The target is a fascin domain-containing protein from Coniochaeta.

Target sequence: MVSKTLFSVDPEPEQDDYDDPKANLGSSFWGAGALRDAVPWAGSTYIIVDRAQGRAITMIDGKLSLESDACATGSATWVCIENKGWFGFRNTASGKYMGHDGRKNIIAVKNHHQAWEFFVARPCPDGGYLLLTTHYDMLLKMRVGDDGRSLVAREDGGTVWEFIKV

Starting minibinder sequence: MDDDDDEDIFDAFLEFLSDEDQEEFFEVQAEFAKKINNVTDDEEFKNLVAEYRERMLALLRRFR

Modelled complex:
């Protein structure tokens, strides 16, 4: 019976309670203002996060690991480069390129960007990217290993990755 | 350094190829990357991967 038909409930824009994925990036894992749906482009630097767990690809003591609490600079930040049509991701702290070891493990031990450090970012229909690397005639998808902390390259089951521009 | 035995095999594969075949190997890879970079359609993706794979297999057979 009582109908409060018109509250001028125009919430102030500063409340930022939107669930819009394009705008809601500052409240999750990486601080206010970060954009998690960045498109990787050469010349920019990114934190690369698995969608499901929100953990960043991080270099710790010469090894790659998925970490929830990545350092603000240097260990979880990757410069995207482009060489002959292929992306590369160089760690800002170590200077090493992400790649694989020919045994389906993802590593970052080389100072060069050659075939085993070539990547392509394929957009997923529901957002995010598959990261693909080459091994001879195969395309392998980067994914979280069965231990939940390592990175592996497999023909199937690729993890959905999201980019935060820094 | 002993933990890159698979990389040594890959380097030997590349060095076995003639200069022209090495250039083709990387050109095939570069063409594929340019085509696949923005592809969201599954059938187009599969077709591009199949083309890439066939060209790379032809080069791999020469390694023998």
């Amino acid at each position: 019976m009582v109908s409060k038909t018109l509250f001028s409930v125009d919430p102030e824009p500063e409340q930022d309670d939107y669930d819009d994925p394009k705008a809601n990036l500052g409240s999750s894992f990486w601080g206010a203002g970060a954009l998690r749906d960045a498109v990787p482009w050469a010349g920019s630097t990114y934190i690369i996060v698995d969608r499901a767990q929100g953990r960043a690809i991080t270099m710790i003591d010469g090894k790659l690991s998925l970490e929830s609490d990545a350092c603000a600079t240097g260990s979880a930040t990757w410069v995207c480069i482009e060489n002959k049509g292929w992306f590369g991701f160089r760690n800002t702290a170590s200077g090493k390129y992400m790649g694989h070891d020919g045994r389906k493990n993802i590593i970052a031990v080389k100072n060069h960007h050659q075939a085993w450090e070539f990547f392509v970012a394929r957009p997923c229909p529901d957002g995010g990217y598959l990261l693909l690397t080459t091994h001879y005639d195969m395309l392998l998808k980067m994914r979280v290993g069965d231990d939940g902390r390592s990175l592996v390259a497999r023909e199937d089951g690729g993890t959905v990755w999201e980019f935060i521009k820094v | 350094m002993d933990d890159d035995d698979d990389e040594d095999i890959f380097d030997a594969f590349l060095e076995f190829l003639s200069d022209e075949d090495q250039e083709e190997f990387f050109e095939v890879q570069a063409e594929f990357a340019k085509k696949i970079n923005n592809v969201t359609d599954d059938e187009e993706f599969k077709n591009l991967v199949a083309e890439y794979r066939e060209r790379m297999l032809a080069l791999l057979r020469r390694f023998r």

All structures and binding effects described here come from computation, not from measurement.

## Trial 1: Positions 6 and 9

The binder received two substitutions, D to Q at position 6 in the N-terminal loop and I to W at position 9 in helix 1. D6 had only grazed target D101, G102, R103 and W116, and I9 had brushed target Y136.

Predicted affinity was lower, so the starting sequence remained the working design. The variant could not be placed reliably on the target, leaving the cause unclear.

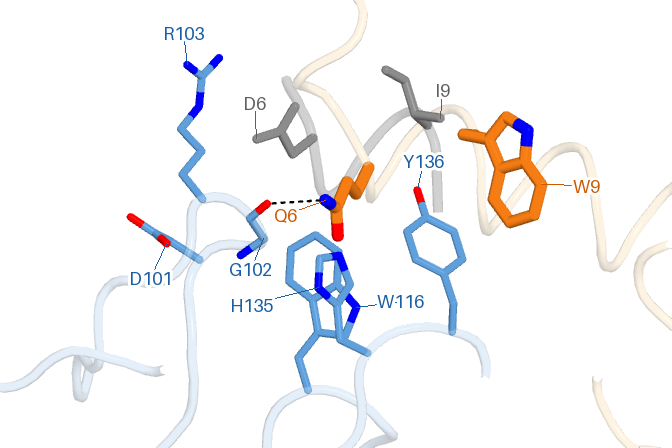
D to Q at position 6 and I to W at position 9, with old side chains gray, new ones orange and target residues, including R103, W116 and Y136, blue. Only one of the repeated predictions is pictured each time, with dashes for its possible hydrogen bonds; the text goes by what most predictions agree on, which may be fewer bonds.

## Trial 2: Position 33

In helix 2, the substitution was A to Y at position 33. The alanine had rested against target G85 and W86.

This variant underperformed in silico and was dropped. No dependable binding mode emerged, but a site that fitted a methyl group may have lacked room for a phenol ring.

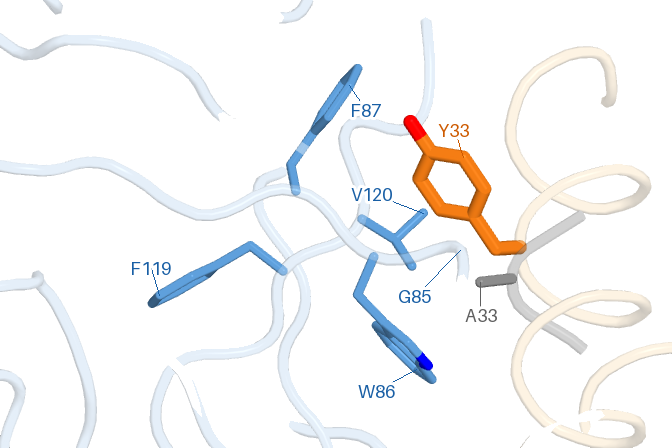
A to Y at position 33, with target G85, W86 and V120.

## Trial 3: Position 46

K to E at position 46 reversed the charge of a helix 3 residue that had no persistent contact with the target.

The substitution was predicted to be neutral and was not kept. Glutamate found no steady partner either, suggesting that charge mattered little here.

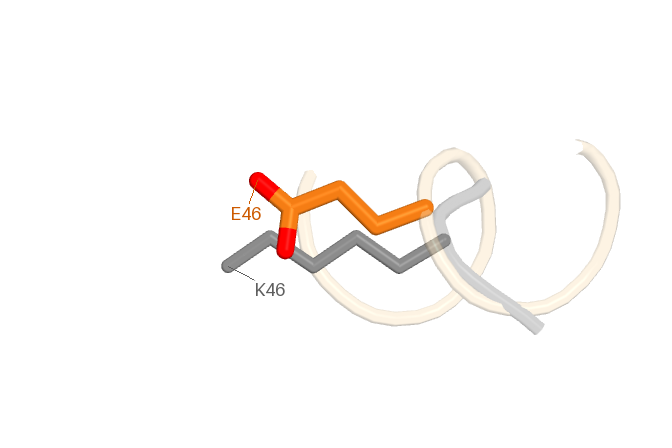
K to E at position 46, with no target residue near enough to show.

## Trial 4: Position 4

The N-terminal loop received D to Y at position 4, where aspartate had made no lasting target contact.

The variant came out ahead in the prediction and became the working design. Y4 also lacked a steady partner, although binder F45 now packed against target L139, and binder Y52 against target T134. These distant changes did not reveal how the tyrosine helped.

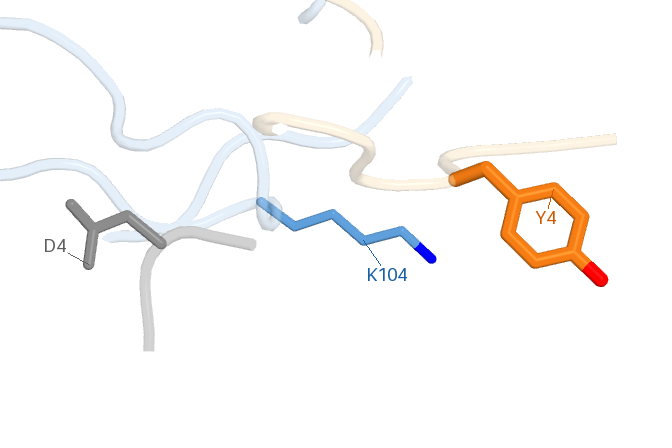
D to Y at position 4, with target K104 and the old binder overlaid on the new pose.

## Trial 5: Positions 29 and 38

Helix 2 received Q to L at position 29 and N to A at position 38. Q29 had lain against target W86 and F118, with a backbone hydrogen bond to W86 and another hydrogen bond to target T134. N38 had no regular partner.

Predicted affinity was much higher, and both substitutions entered the working design. L29 retained the W86 and F118 interactions without the bond to T134. The binder shifted: its E7 gained contact with target V109 and a backbone hydrogen bond to target K110, and its D8 formed a salt bridge to K110. Some packing against target W116 and L139 was lost.

Leucine plausibly suited the aromatic patch better than a polar amide, which is costly to remove from water. Alanine also favors helices more than asparagine does, so either substitution could have contributed.

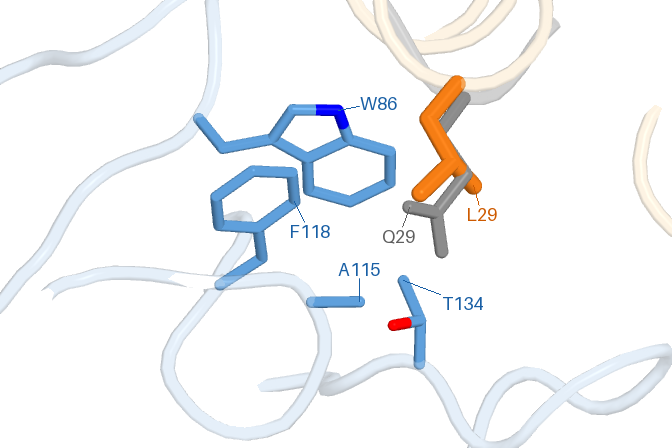
Q to L at position 29, with target W86, A115, F118 and T134.

## Trial 6: Positions 10 and 29

This trial combined F to I at position 10 with L to Y at position 29. F10, in helix 1, had touched target A115, W116 and Y136, while L29 had sat against target W86 and F118.

The pair was predicted to be strongly deleterious and was discarded, with no reliable complex to inspect. Losing aromatic packing at position 10, crowding position 29, or both could have been responsible.

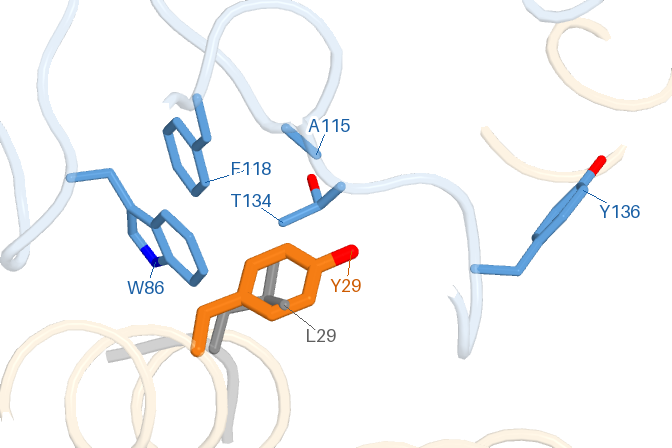
L to Y at position 29, with target W86, F118, T134 and Y136.

## Trial 7: Positions 29 and 33

L to I at position 29 was paired with A to I at position 33, one helical turn away. Both old residues had contacted target W86, with L29 also reaching target F118 and A33 target G85.

The variant came out far behind in the prediction and was set aside. Its placement was uncertain. Isoleucine branches close to the backbone, and that bulk may have kept helix 2 from settling against W86, though neither substitution was tested alone.

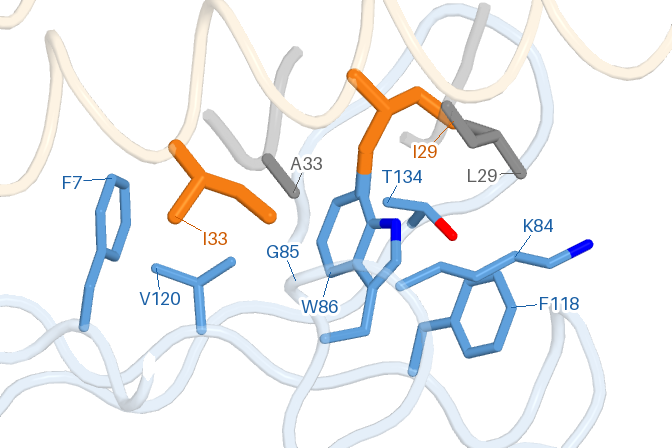
L to I at position 29 and A to I at position 33, with target G85, W86 and F118.

## Trial 8: Leucine at position 9

I to L at position 9 altered a helix 1 residue that, in the working design, leaned on target W116.

Predicted affinity was essentially unchanged, so isoleucine stayed. Leucine preserved the W116 contact, as might be expected of a similar hydrophobic side chain. A few neighboring interactions, including the salt bridge from binder D8 to target K110, disappeared without evident cost.

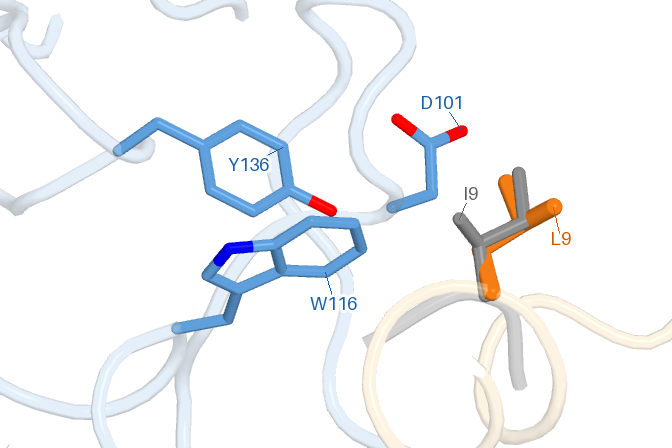
I to L at position 9, with target D101, W116 and Y136.

## Trial 9: Valine at position 9

I to V at position 9 shortened the same side chain beside target W116 by one carbon.

The variant came out level in the prediction and was not adopted. Valine no longer packed against W116 and only skimmed target Y136, implying that the isoleucine's contact had contributed little.

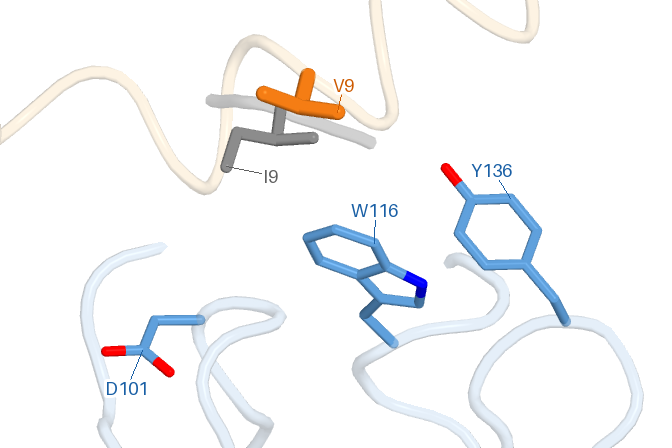
I to V at position 9, with target D101, W116 and Y136.

## Trial 10: Positions 7 and 9

Helix 1 received E to K at position 7 along with I to V at position 9. E7 had touched target I107, V109 and K110, with a backbone hydrogen bond to K110, and I9 had touched target W116.

Together they were predicted to be neutral, leaving the working design unchanged. K7 lay against W116 and formed a salt bridge with target E117, while V9 had no steady partner. With both K110 and E117 nearby, this target surface seemed able to accommodate either charge.

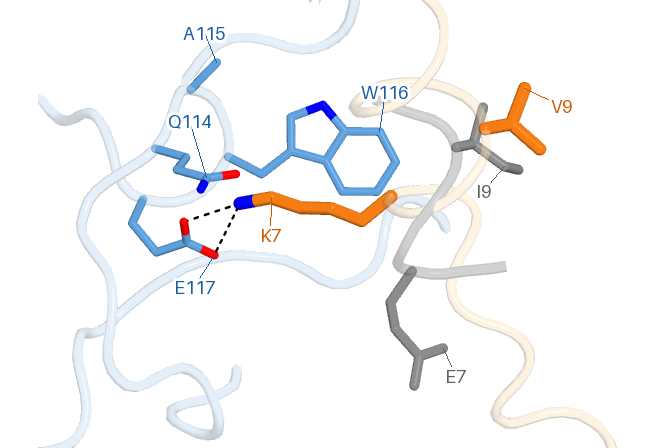
E to K at position 7 and I to V at position 9, with target W116 and E117 and the old binder overlaid on the new pose.

## Trial 11: Positions 26 and 30

The substitutions were F to D at position 26 and A to D at position 30, both in helix 2. F26 had covered target A115 and F118, and A30 had met target K84.

Predicted affinity was far lower, and neither was kept. No trustworthy pose was obtained. Although aspartate could in principle pair with K84, the change removed a ring from a hydrophobic patch and introduced two charged residues that favor helices poorly, which probably outweighed any attraction.

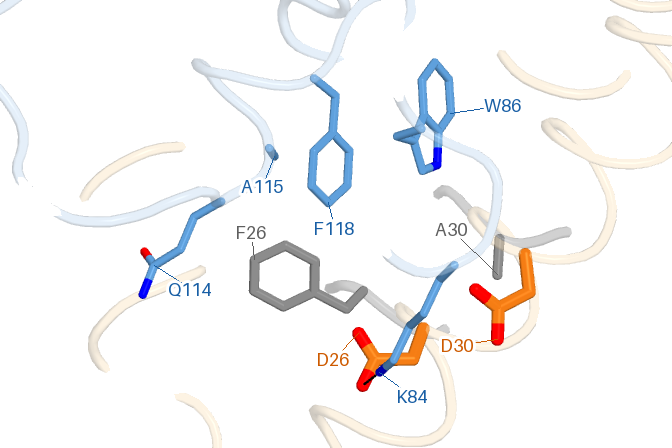
F to D at position 26 and A to D at position 30, with target K84, A115 and F118.

## Trial 12: Positions 30 and 39

A to F at position 30 came with V to I at position 39, in the loop after helix 2. A30 had touched target K84, and V39 had made a backbone hydrogen bond to target R122.

In silico, the variant performed about as well as the working design, which was retained. F30 reached target K84, W86 and F118, so there was apparently room for a ring, but the extra packing brought no net gain. I39 kept the bond to R122, consistent with an interaction that depended little on its side chain.

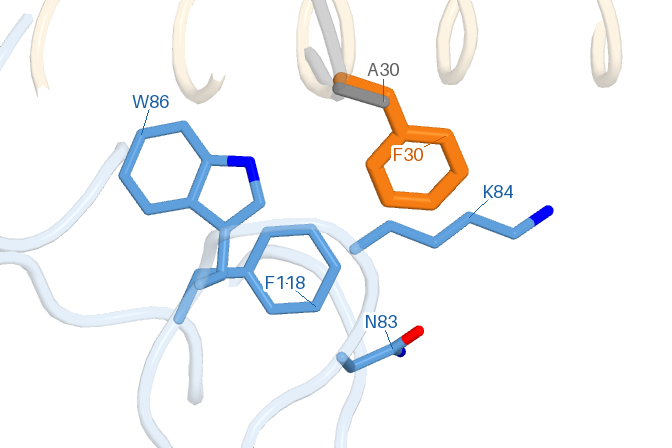
A to F at position 30, with target K84, W86 and F118.

## Trial 13: Positions 9 and 37

This trial joined I to T at position 9 with N to A at position 37. I9 had rested on target W116, and N37, in helix 2, had hydrogen-bonded to the backbone of target G85.

The variant outperformed the working design in silico and replaced it. T9 had no stable contact, and A37 only brushed target V120, A121 and P123. Binder E7 gained a hydrogen bond to target H112 and packing against W116, but lost its backbone bond to target K110 and approached the like-charged target E117.

Alanine may have stabilized helix 2, or threonine may have let helix 1 settle differently. The trial could not separate these possibilities.

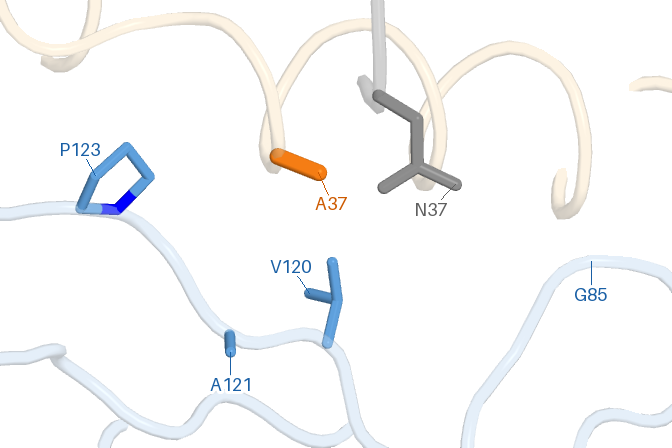
N to A at position 37, with target G85, V120, A121 and P123.

## Trial 14: Positions 26 and 29

Helix 2 received F to Y at position 26 and L to M at position 29. F26 had been lying against target K84 and F118, and L29 against target W86 and F118.

The pair came out behind in the prediction and was dropped. Both new residues kept the old partners, while binder E7 lost contacts with target K110, H112 and W116. The contacts at the substituted positions offered no explanation.

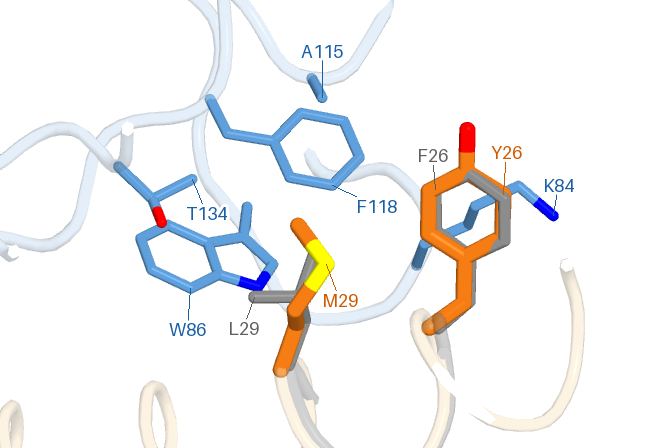
F to Y at position 26 and L to M at position 29, with target K84, W86 and F118.

## Trial 15: Position 26

F to Y at position 26 was then made alone, adding a hydroxyl to the ring that touched target K84 and F118.

It was predicted to be deleterious, so phenylalanine stayed. Y26 kept both partners and added target A115, but binder E7 again lost target H112 and W116. Accommodating the hydroxyl may have nudged the binder out of its preferred position. Tyrosine could thus account for the preceding result, leaving methionine's effect unresolved.

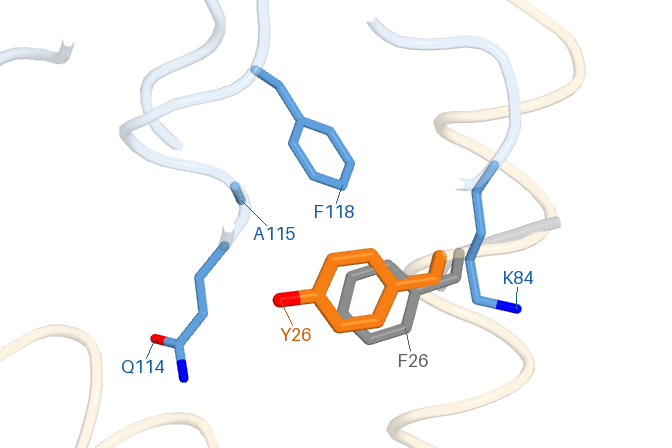
F to Y at position 26, with target K84, Q114, A115 and F118.

## Trial 16: Position 45

In helix 3, the substitution was F to I at position 45. The phenylalanine had sat among target R122, L130, L132 and K141.

The variant underperformed by a wide margin in silico and was discarded. Of those partners, I45 reached only R122, and the binder shifted. The shorter, branched side chain probably could not fill a site lined by leucines and the nonpolar stems of arginine and lysine.

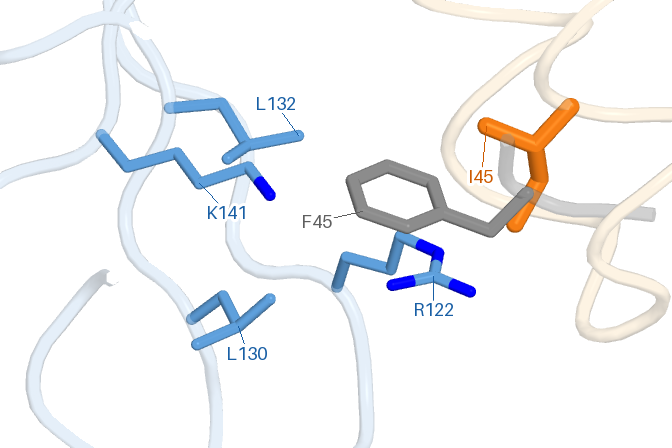
F to I at position 45, with target R122, L130, L132 and K141.

## Trial 17: Position 13

F to K at position 13 replaced a helix 1 residue that had no consistent target contact.

Predicted affinity was about the same, and the substitution was not carried forward. Lysine likewise made no steady contact, which probably explains why so large a chemical change was tolerated.

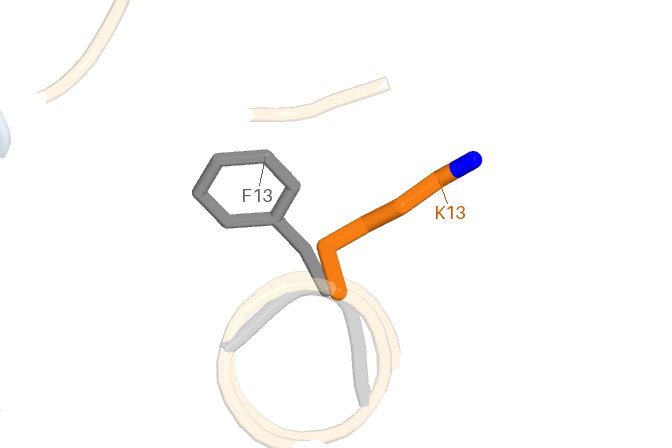
F to K at position 13, with no target residue near enough to show.

## The final design

The working design from trial 13 was the best overall, with much higher predicted affinity than the start and a confidently modelled interface. It carried D to Y at position 4, I to T at position 9, Q to L at position 29, and N to A at positions 37 and 38.

Final sequence: MDDYDDEDTFDAFLEFLSDEDQEEFFEVLAEFAKKIAAVTDDEEFKNLVAEYRERMLALLRRFR

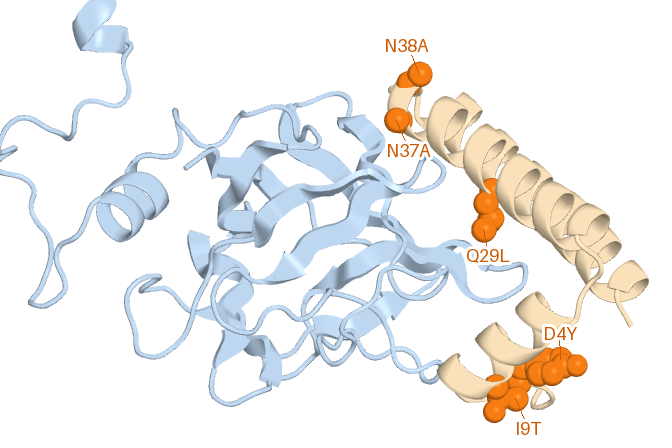
The final complex, with the target pale blue, the binder pale orange and side chains that differ from the start as orange spheres.

## What the predictions favored

The predictions favored a closely fitted, nonpolar face of helix 2 against target W86 and F118, with phenylalanine at binder position 26, leucine at 29 and a small alanine at 33. On helix 3, they favored phenylalanine at 45, reaching target L130 and L132.

Polar contacts surrounded these anchors, although their importance was not tested directly. The binder's loop at positions 39 to 41 made backbone hydrogen bonds to target R122, which also paired with binder D42. Binder Y52 hydrogen-bonded to target T134, and binder R53 formed salt bridges with target D137 and E155. On helix 1, binder F10 lay against target W116 and Y136.

Binder positions 13 and 46 tolerated changes of charge, and position 9 accepted several modest-sized side chains. Alanines at 37 and 38 accompanied predicted gains, though only in combination with other substitutions. The predictions argued against tyrosine at 26 or 33 and isoleucine at 45. On the weaker evidence of paired substitutions, they also argued against aspartates at 26 and 30, isoleucine at 10 or 33, and tyrosine or isoleucine at 29. At the anchors, a side chain appeared to need a matching shape as well as hydrophobicity.